Designing a minibinder for a bacterial MaoC-like domain-containing protein

An exposed strand edge poses a mixed chemical problem: its backbone offers hydrogen bonds, while the side chains around it range from oily to charged. The site on this target, a bacterial MaoC-like domain-containing protein, combines such an edge with arginines, hydrophobic helix surfaces and a polar loop.

Target sequence: MSQRYFEDIAPDEELEPREQLPTEDKAIEFFGRDNPTNPAFGDAEAGRRMGFGGALVPGLLKLSWITNYVGSWAGSEANLRSVRVAFRRPDIAGKALVLAGRVVDKRQEDGCNIVELEVVTLADDQPSVRGNVQVEIPSRP

Starting binder sequence: GELLIEYYKGTPYMYFNTDRFEFYVELPVLSKEAAEVEAEAYAKFIEELLGEPVEVVPVKKVPR

The predicted pose of the binder on its target:
Amino acid sequence: MSQRYFEDIAPDEELEPREQLPTEDKAIEFFGRDNPTNPAFGDAEAGRRMGFGGALVPGLLKLSWITNYVGSWAGSEANLRSVRVAFRRPDIAGKALVLAGRVVDKRQEDGCNIVELEVVTLADDQPSVRGNVQVEIPSRP
Amino acid sequence: GELLIEYYKGTPYMYFNTDRFEFYVELPVLSKEAAEVEAEAYAKFIEELLGEPVEVVPVKKVPR
């Protein structure tokens, strides 16, 4: 992807939605099967036994997708300045998530160009993660 | 930098603040032990993101 520049970003611009498929292998990669916080991570049978319908997707995996989504949109010369998220409901391995984002503010602070985004992950059109991300984006050379 | 864990109405929150980067997350309610384990993973994530060390600093729950 090319680099975005502050002057070219429209107020209220919507980012291209991105579909991600969480797999059991990805869930295991982030927390492992023996994670003591919740046995349902990376273990579909445990997740079903607990009533979730399958293996839970770790919140940290979803967070990494959000930061990658924003970073790829902004370009390699952009810098993350703020990441604020809330996990609203569980997600299940094997069910696709849609990442969507929208520019909600543009401002200059201390000589830095800041773009603020609202980001969500959607499962069956329901938000599972809600986030606010601020990115420093360069001026056009 | 330091990743702090605080509890509000039983819900763990984590935050990390430096001059250049702010991080904040609300986690699902889990046992205190489970939340502290997850905090170590989050600290590692922030460390990889910023390229600098991040330590977890648990804030003792104030009984109430």

All structures and binding outcomes here come from computation, not measurement. The 64-residue binder lays its third strand along target Arg81 to Phe87, while its first helix covers the neighboring helices and loop. Each mutant is made from, and compared with, the baseline, meaning the best design so far. Edited residues always belong to the binder.

What does Glu22→Lys/Val25→Met/Phe45→Arg do? On the strand, Glu22 bonds to the target backbone and Ser82 and forms a salt bridge with target Arg84, while Val25 touches target Val85 and Phe87. Helix residue Phe45 covers target Leu60, Leu63 and Ser64.

Predicted binding is greatly reduced, and the binder cannot be placed reliably. Repulsion between lysine and target Arg84 is a plausible cause, though the other edits may contribute.

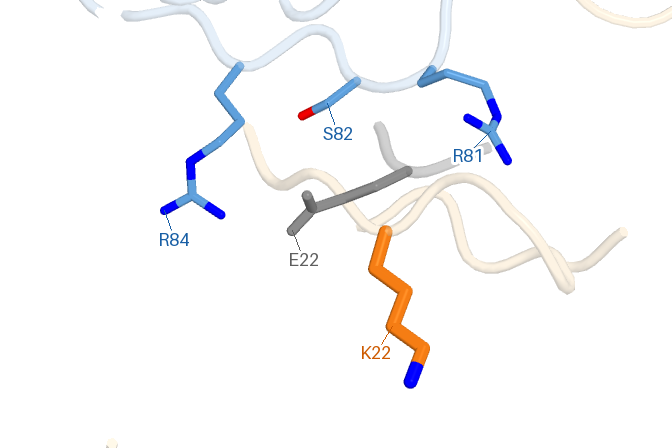
Glu22→Lys, overlaid on the earlier pose, with the old side chain gray, the new one orange and target Arg81, Ser82 and Arg84 blue. In every panel, a dashed line is a polar contact in that particular model; a bond that most other predictions lack is treated as absent in the text.

How does Phe21→Leu/Ala34→Gln fare? Strand residue Phe21 rests against target Leu80, Arg81 and Val83, and helix residue Ala34 against target Thr37.

This mutant comes out ahead in the prediction and becomes the baseline. Gln34 adds a hydrogen bond to the backbone of target Thr37, which may outweigh lost contacts from Leu21 to target Val83 and from binder Val37 to target Pro36.

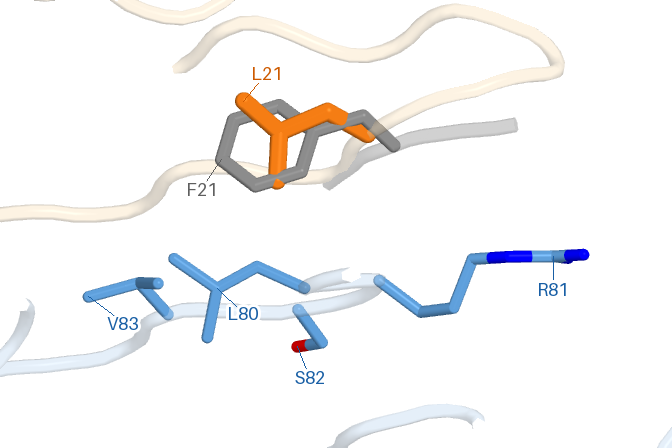
Phe21→Leu beside target Leu80, Arg81, Ser82 and Val83.

What follows from Glu22→Arg/Glu26→Pro/Val37→Arg? Glu22 pairs with target Arg84, and helix residue Val37 touches target Thr37. Strand residue Glu26 now has backbone bonds to target Val85 and Phe87, contact with Ala86 and a salt bridge to Arg88.

The predicted effect is strongly negative, leaving no trustworthy model of the complex. Position 22 again turns positive near target arginines, and proline lacks the amide hydrogen used in strand pairing; either could be responsible.

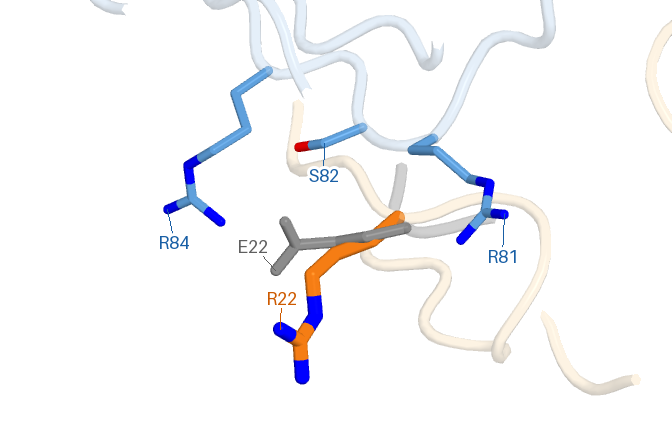
Glu22→Arg, overlaid on the earlier pose, with target Arg81, Ser82 and Arg84.

What about Gln34→Glu alone, at the residue that bonds to the backbone of target Thr37?

Predicted binding is essentially unchanged, so the baseline stays. Glu34 touches target Thr37 without the hydrogen bond, suggesting that this bond matters little.

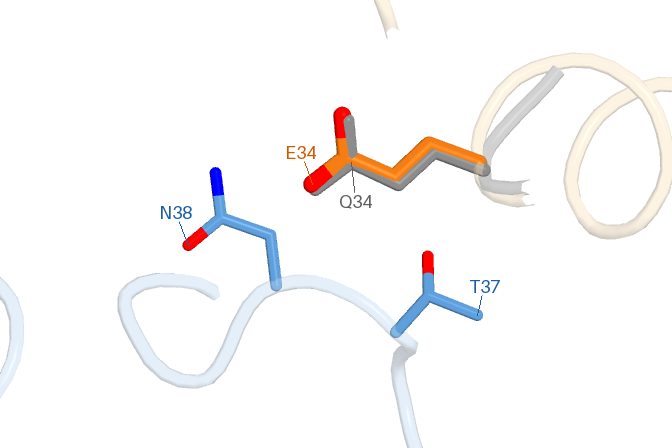
Gln34→Glu near target Thr37 and Asn38.

How does Glu26→Ser/Glu38→Trp compare? Glu26 engages target Val85 through Arg88, and helix residue Glu38 leans on target Thr37.

The pair is expected to hurt. Trp38 adds contact with target Phe31 and Phe41, but Ser26 retains only backbone bonding to target Val85. Weaker strand pairing or the bulk of tryptophan could explain the loss.

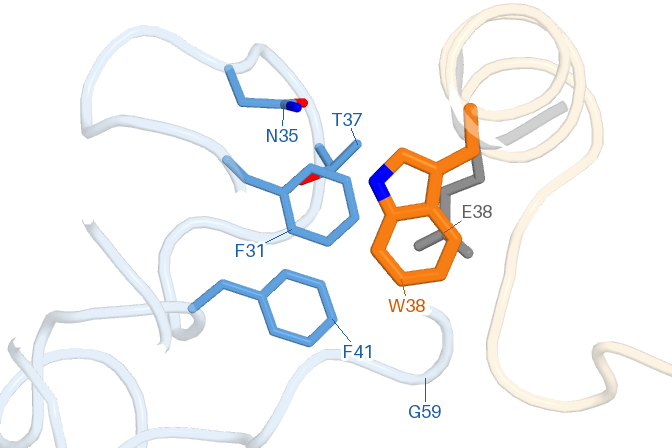
Glu38→Trp among target Phe31, Thr37 and Phe41.

What happens with Phe23→Tyr/Leu27→Arg/Gln34→Phe? On the strand, Phe23 meets target Leu63 and Val83, and Leu27 meets target Phe87. Gln34 bonds to target Thr37.

The mutant is predicted to bind far worse. Both strand positions keep their partners, and Phe34 lies along target Thr37 to Pro39 without the hydrogen bond. Binder Phe45 loses target Leu63, while binder Arg64 gains a bond to target Arg84. The cost may come from putting a hydroxyl and a charge against hydrophobic surface.

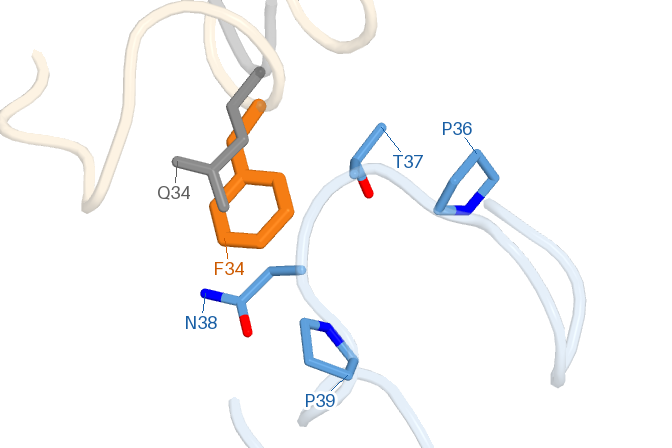
Gln34→Phe alongside target Pro36, Thr37, Asn38 and Pro39.

Where does Tyr24→Leu/Gln34→Asn/Glu38→Asn land? Strand residue Tyr24 makes backbone bonds to target Val83 and Val85 and lies against Arg84; both helix residues contact target Thr37.

It comes out about level in the prediction and is not kept. Leu24 preserves the tyrosine's contacts, the asparagines only graze the target, and binder Val25 and Tyr42 each lose an interaction. Intact backbone pairing may explain the tolerance.

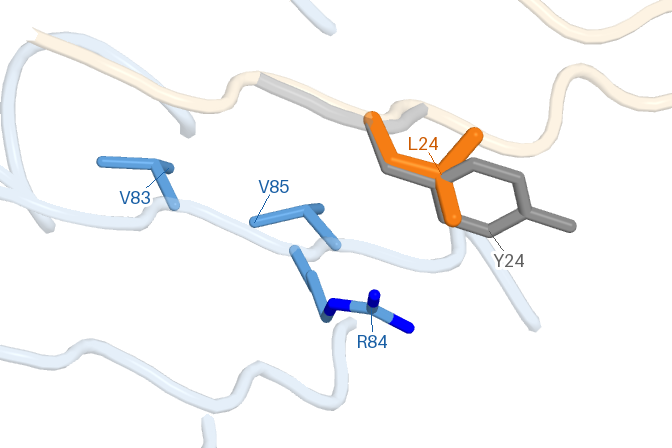
Tyr24→Leu opposite target Val83, Arg84 and Val85.

What is the effect of Phe23→Leu/Gln34→Glu/Glu38→Gln? Phe23 sits against target Leu63 and Val83, and the other two against target Thr37.

Predicted binding is improved, and all three edits enter the baseline. Leu23 only brushes its partners, Glu34 hydrogen-bonds to target Asn38, and Gln38 settles against target Phe31. The helix may sit better, but Gln34→Glu alone makes no clear difference, so the gain probably involves the other edits.

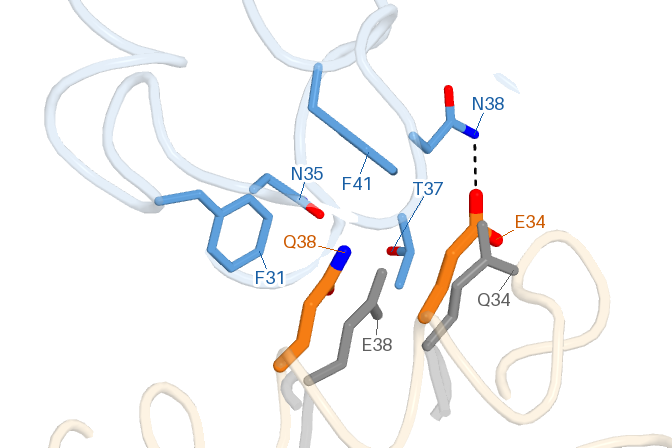
Gln34→Glu/Glu38→Gln with target Phe31, Thr37, Asn38 and Phe41.

How does Glu36→Leu/Gln38→Glu perform? Helix residue Glu36 has no lasting target contact, whereas Gln38 touches target Phe31.

These edits are expected to help and are carried forward. Leu36 stays off the target, and Glu38 only skims target Phe31 and Phe41. Binder Leu23 closes on target Val83 and binder Arg64 gains a backbone hydrogen bond with target Arg84, while contacts to target Asn38 and Thr67 disappear. This mixed exchange offers no clear explanation.

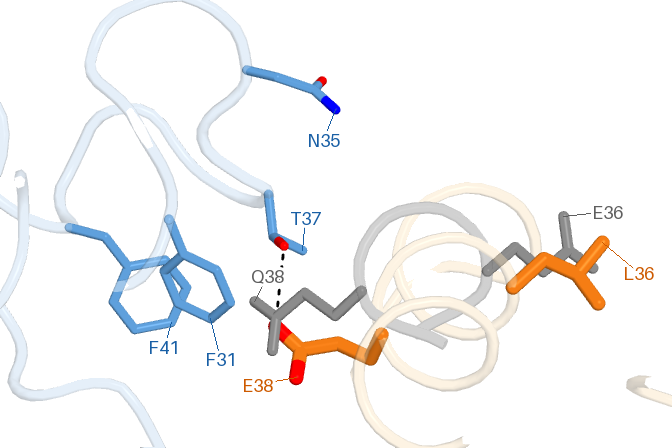
Glu36→Leu/Gln38→Glu with target Phe31, Thr37 and Phe41.

What does Pro12→Leu do, at a second-strand position with no persistent target contact?

The predicted effect is positive, giving a new baseline. Leu12 also stays clear of the target, but binder loop residue Leu30 now touches target Asn38, and Glu34 regains its bond to that residue. Leucine suits a strand better than proline, so it may act through the binder's fold.

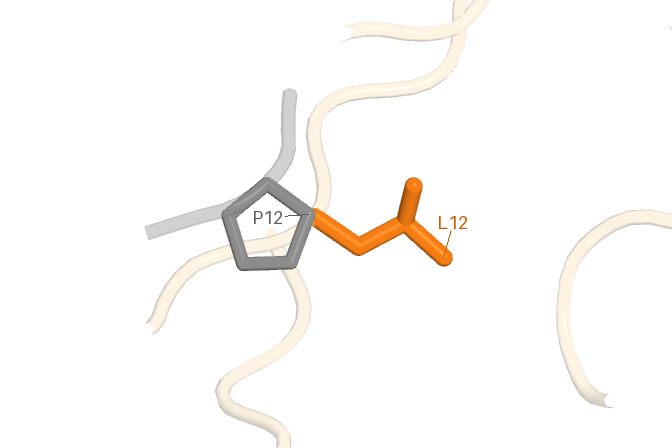
Pro12→Leu, with no target residue near enough to draw.

What comes of Leu23→Ile/Leu27→Met, at strand residues touching target Val83 and Phe87, respectively?

Predicted binding is about the same, and the baseline stands. Ile23 makes lighter contact, Met27 keeps its partner, and binder Ala41 reaches target Phe31. Both positions appear to accept similarly sized hydrophobic residues.

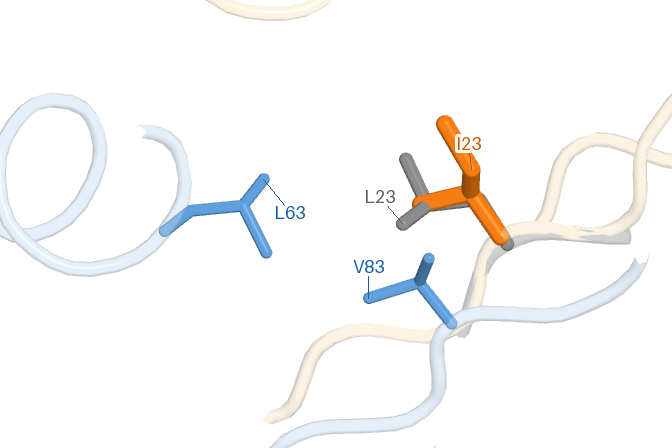
Leu23→Ile near target Leu63 and Val83.

How does Phe45→Asn fare, replacing the helix ring that covers target Leu60, Leu63 and Ser64?

The predicted effect is neutral, and the edit is not adopted. Asn45 contacts only target Leu60, so the ring's wider coverage seems dispensable in this baseline.

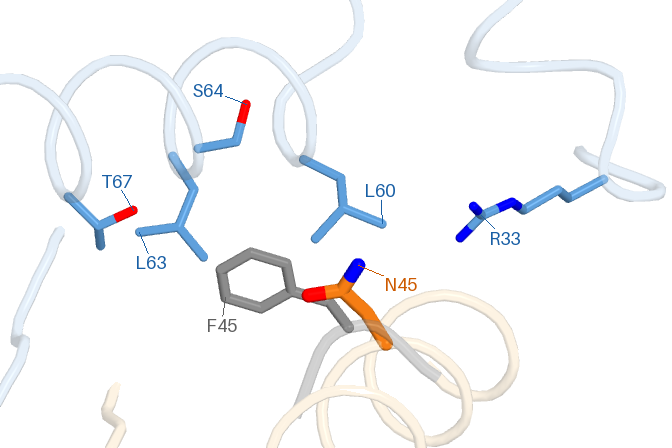
Phe45→Asn facing target Leu60, Leu63, Ser64 and Thr67.

What about Leu23→Ile/Glu26→Val? Leu23 touches target Val83, and Glu26 combines strand pairing with a salt bridge to target Arg88.

The mutant is predicted to bind about as well as the baseline, which stays. Ile23 loosens, and the salt bridge and binder Arg64's bond vanish, but Val26 keeps the backbone bonds and contact with target Ala86. Strand pairing thus seems more important here than charge, consistent with the serine and proline mutants.

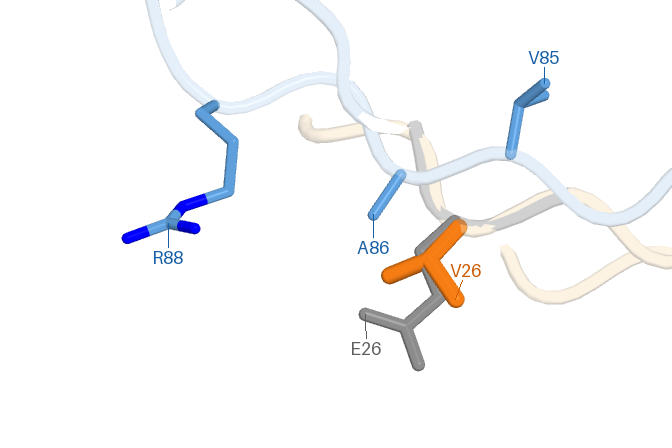
Glu26→Val beside target Val85, Ala86 and Arg88.

Where does Leu27→Trp/Phe45→His land? Leu27 meets target Phe87, and Phe45 spans target Leu60, Leu63 and Ser64.

It comes out behind in the prediction. Trp27 additionally reaches target Phe41 and Gly59, binder Leu23 gains target Leu63, and His45 keeps only target Leu60. Since Asn45 sheds the same contacts harmlessly, crowding by tryptophan is the likelier cause, though histidine is not ruled out.

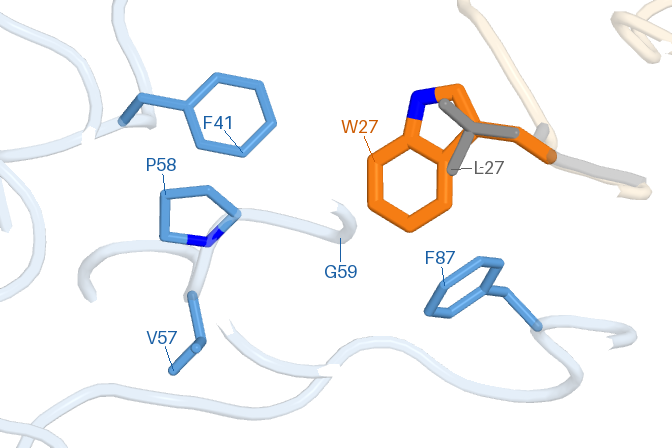
Leu27→Trp among target Phe41, Gly59 and Phe87.

What happens with Val25→Ala/Pro28→Arg? Both strand residues lie against target Phe87, and Val25 also meets target Val85.

Predicted binding is reduced. Ala25 hardly reaches target Val85, Arg28 finds no stable partner, and binder Leu23 loses target Val83. Stripping hydrophobic cover from the target strand probably accounts for this.

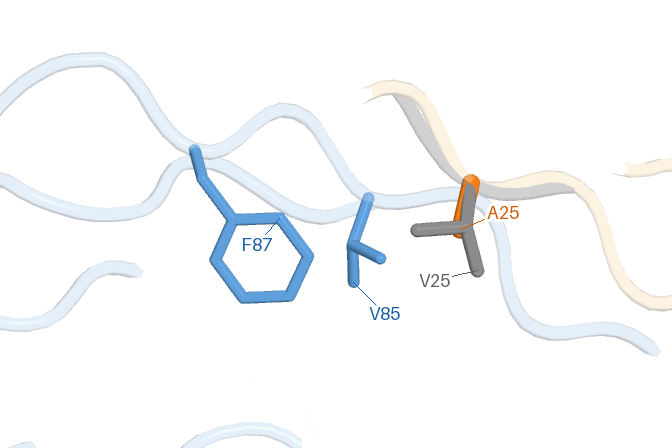
Val25→Ala opposite target Val85 and Phe87.

How does Thr18→Ser/Glu38→Gln compare? Thr18, on the second strand, has no regular target contact, while Glu38 now rests on target Phe31.

Predicted binding is effectively unchanged, and neither edit is kept. Ser18 remains off the interface and Gln38 holds the same contact, suggesting that charge at position 38 matters little.

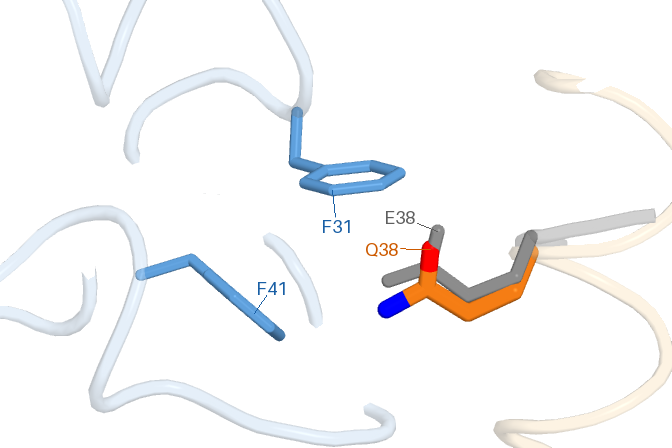
Glu38→Gln near target Phe31 and Phe41.

The best design overall is the baseline reached with Pro12→Leu. It carries Pro12→Leu/Phe21→Leu/Phe23→Leu/Ala34→Glu/Glu36→Leu and is predicted to bind far better than the start, with a confidently modelled interface.

Final binder sequence: GELLIEYYKGTLYMYFNTDRLELYVELPVLSKEEALVEAEAYAKFIEELLGEPVEVVPVKKVPR

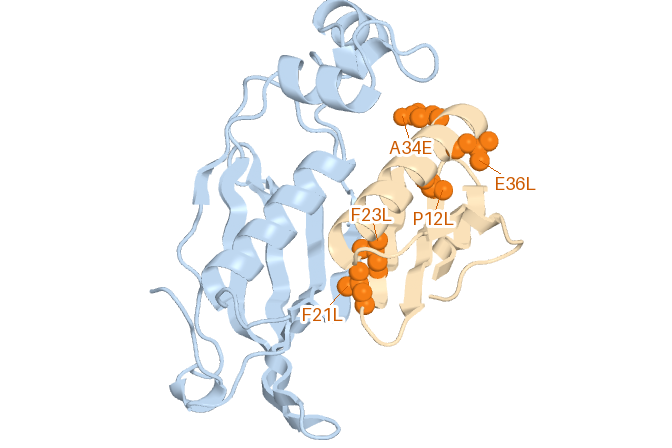
The final complex, with the target pale blue, the binder pale orange and side chains that differ from the start as orange spheres.

The predictions favor a binder strand whose positions 22, 24 and 26 pair with the target backbone from Arg81 to Phe87. Glutamate suits position 22, facing target Ser82 and Arg84; tyrosine or leucine serves at 24, and glutamate or valine at 26. Moderately sized hydrophobic residues, binder Leu21, Leu23, Val25, Leu27 and Pro28, cover target Leu80, Val83, Val85 and Phe87.

On the binder helix, the favored design has Glu34 bonding to target Asn38, glutamate or glutamine at 38 against target Phe31, and Tyr42 and Phe45 over target Leu60 and Leu63, although 45 also accepts asparagine. Away from the interface, leucine is preferred to proline at 12. The features to avoid, all inferred from combined edits, are positive charge at 22, proline or serine at 26, tryptophan at 27 or 38, a shortened side chain at 25, and added polarity or charge along the strand's hydrophobic face.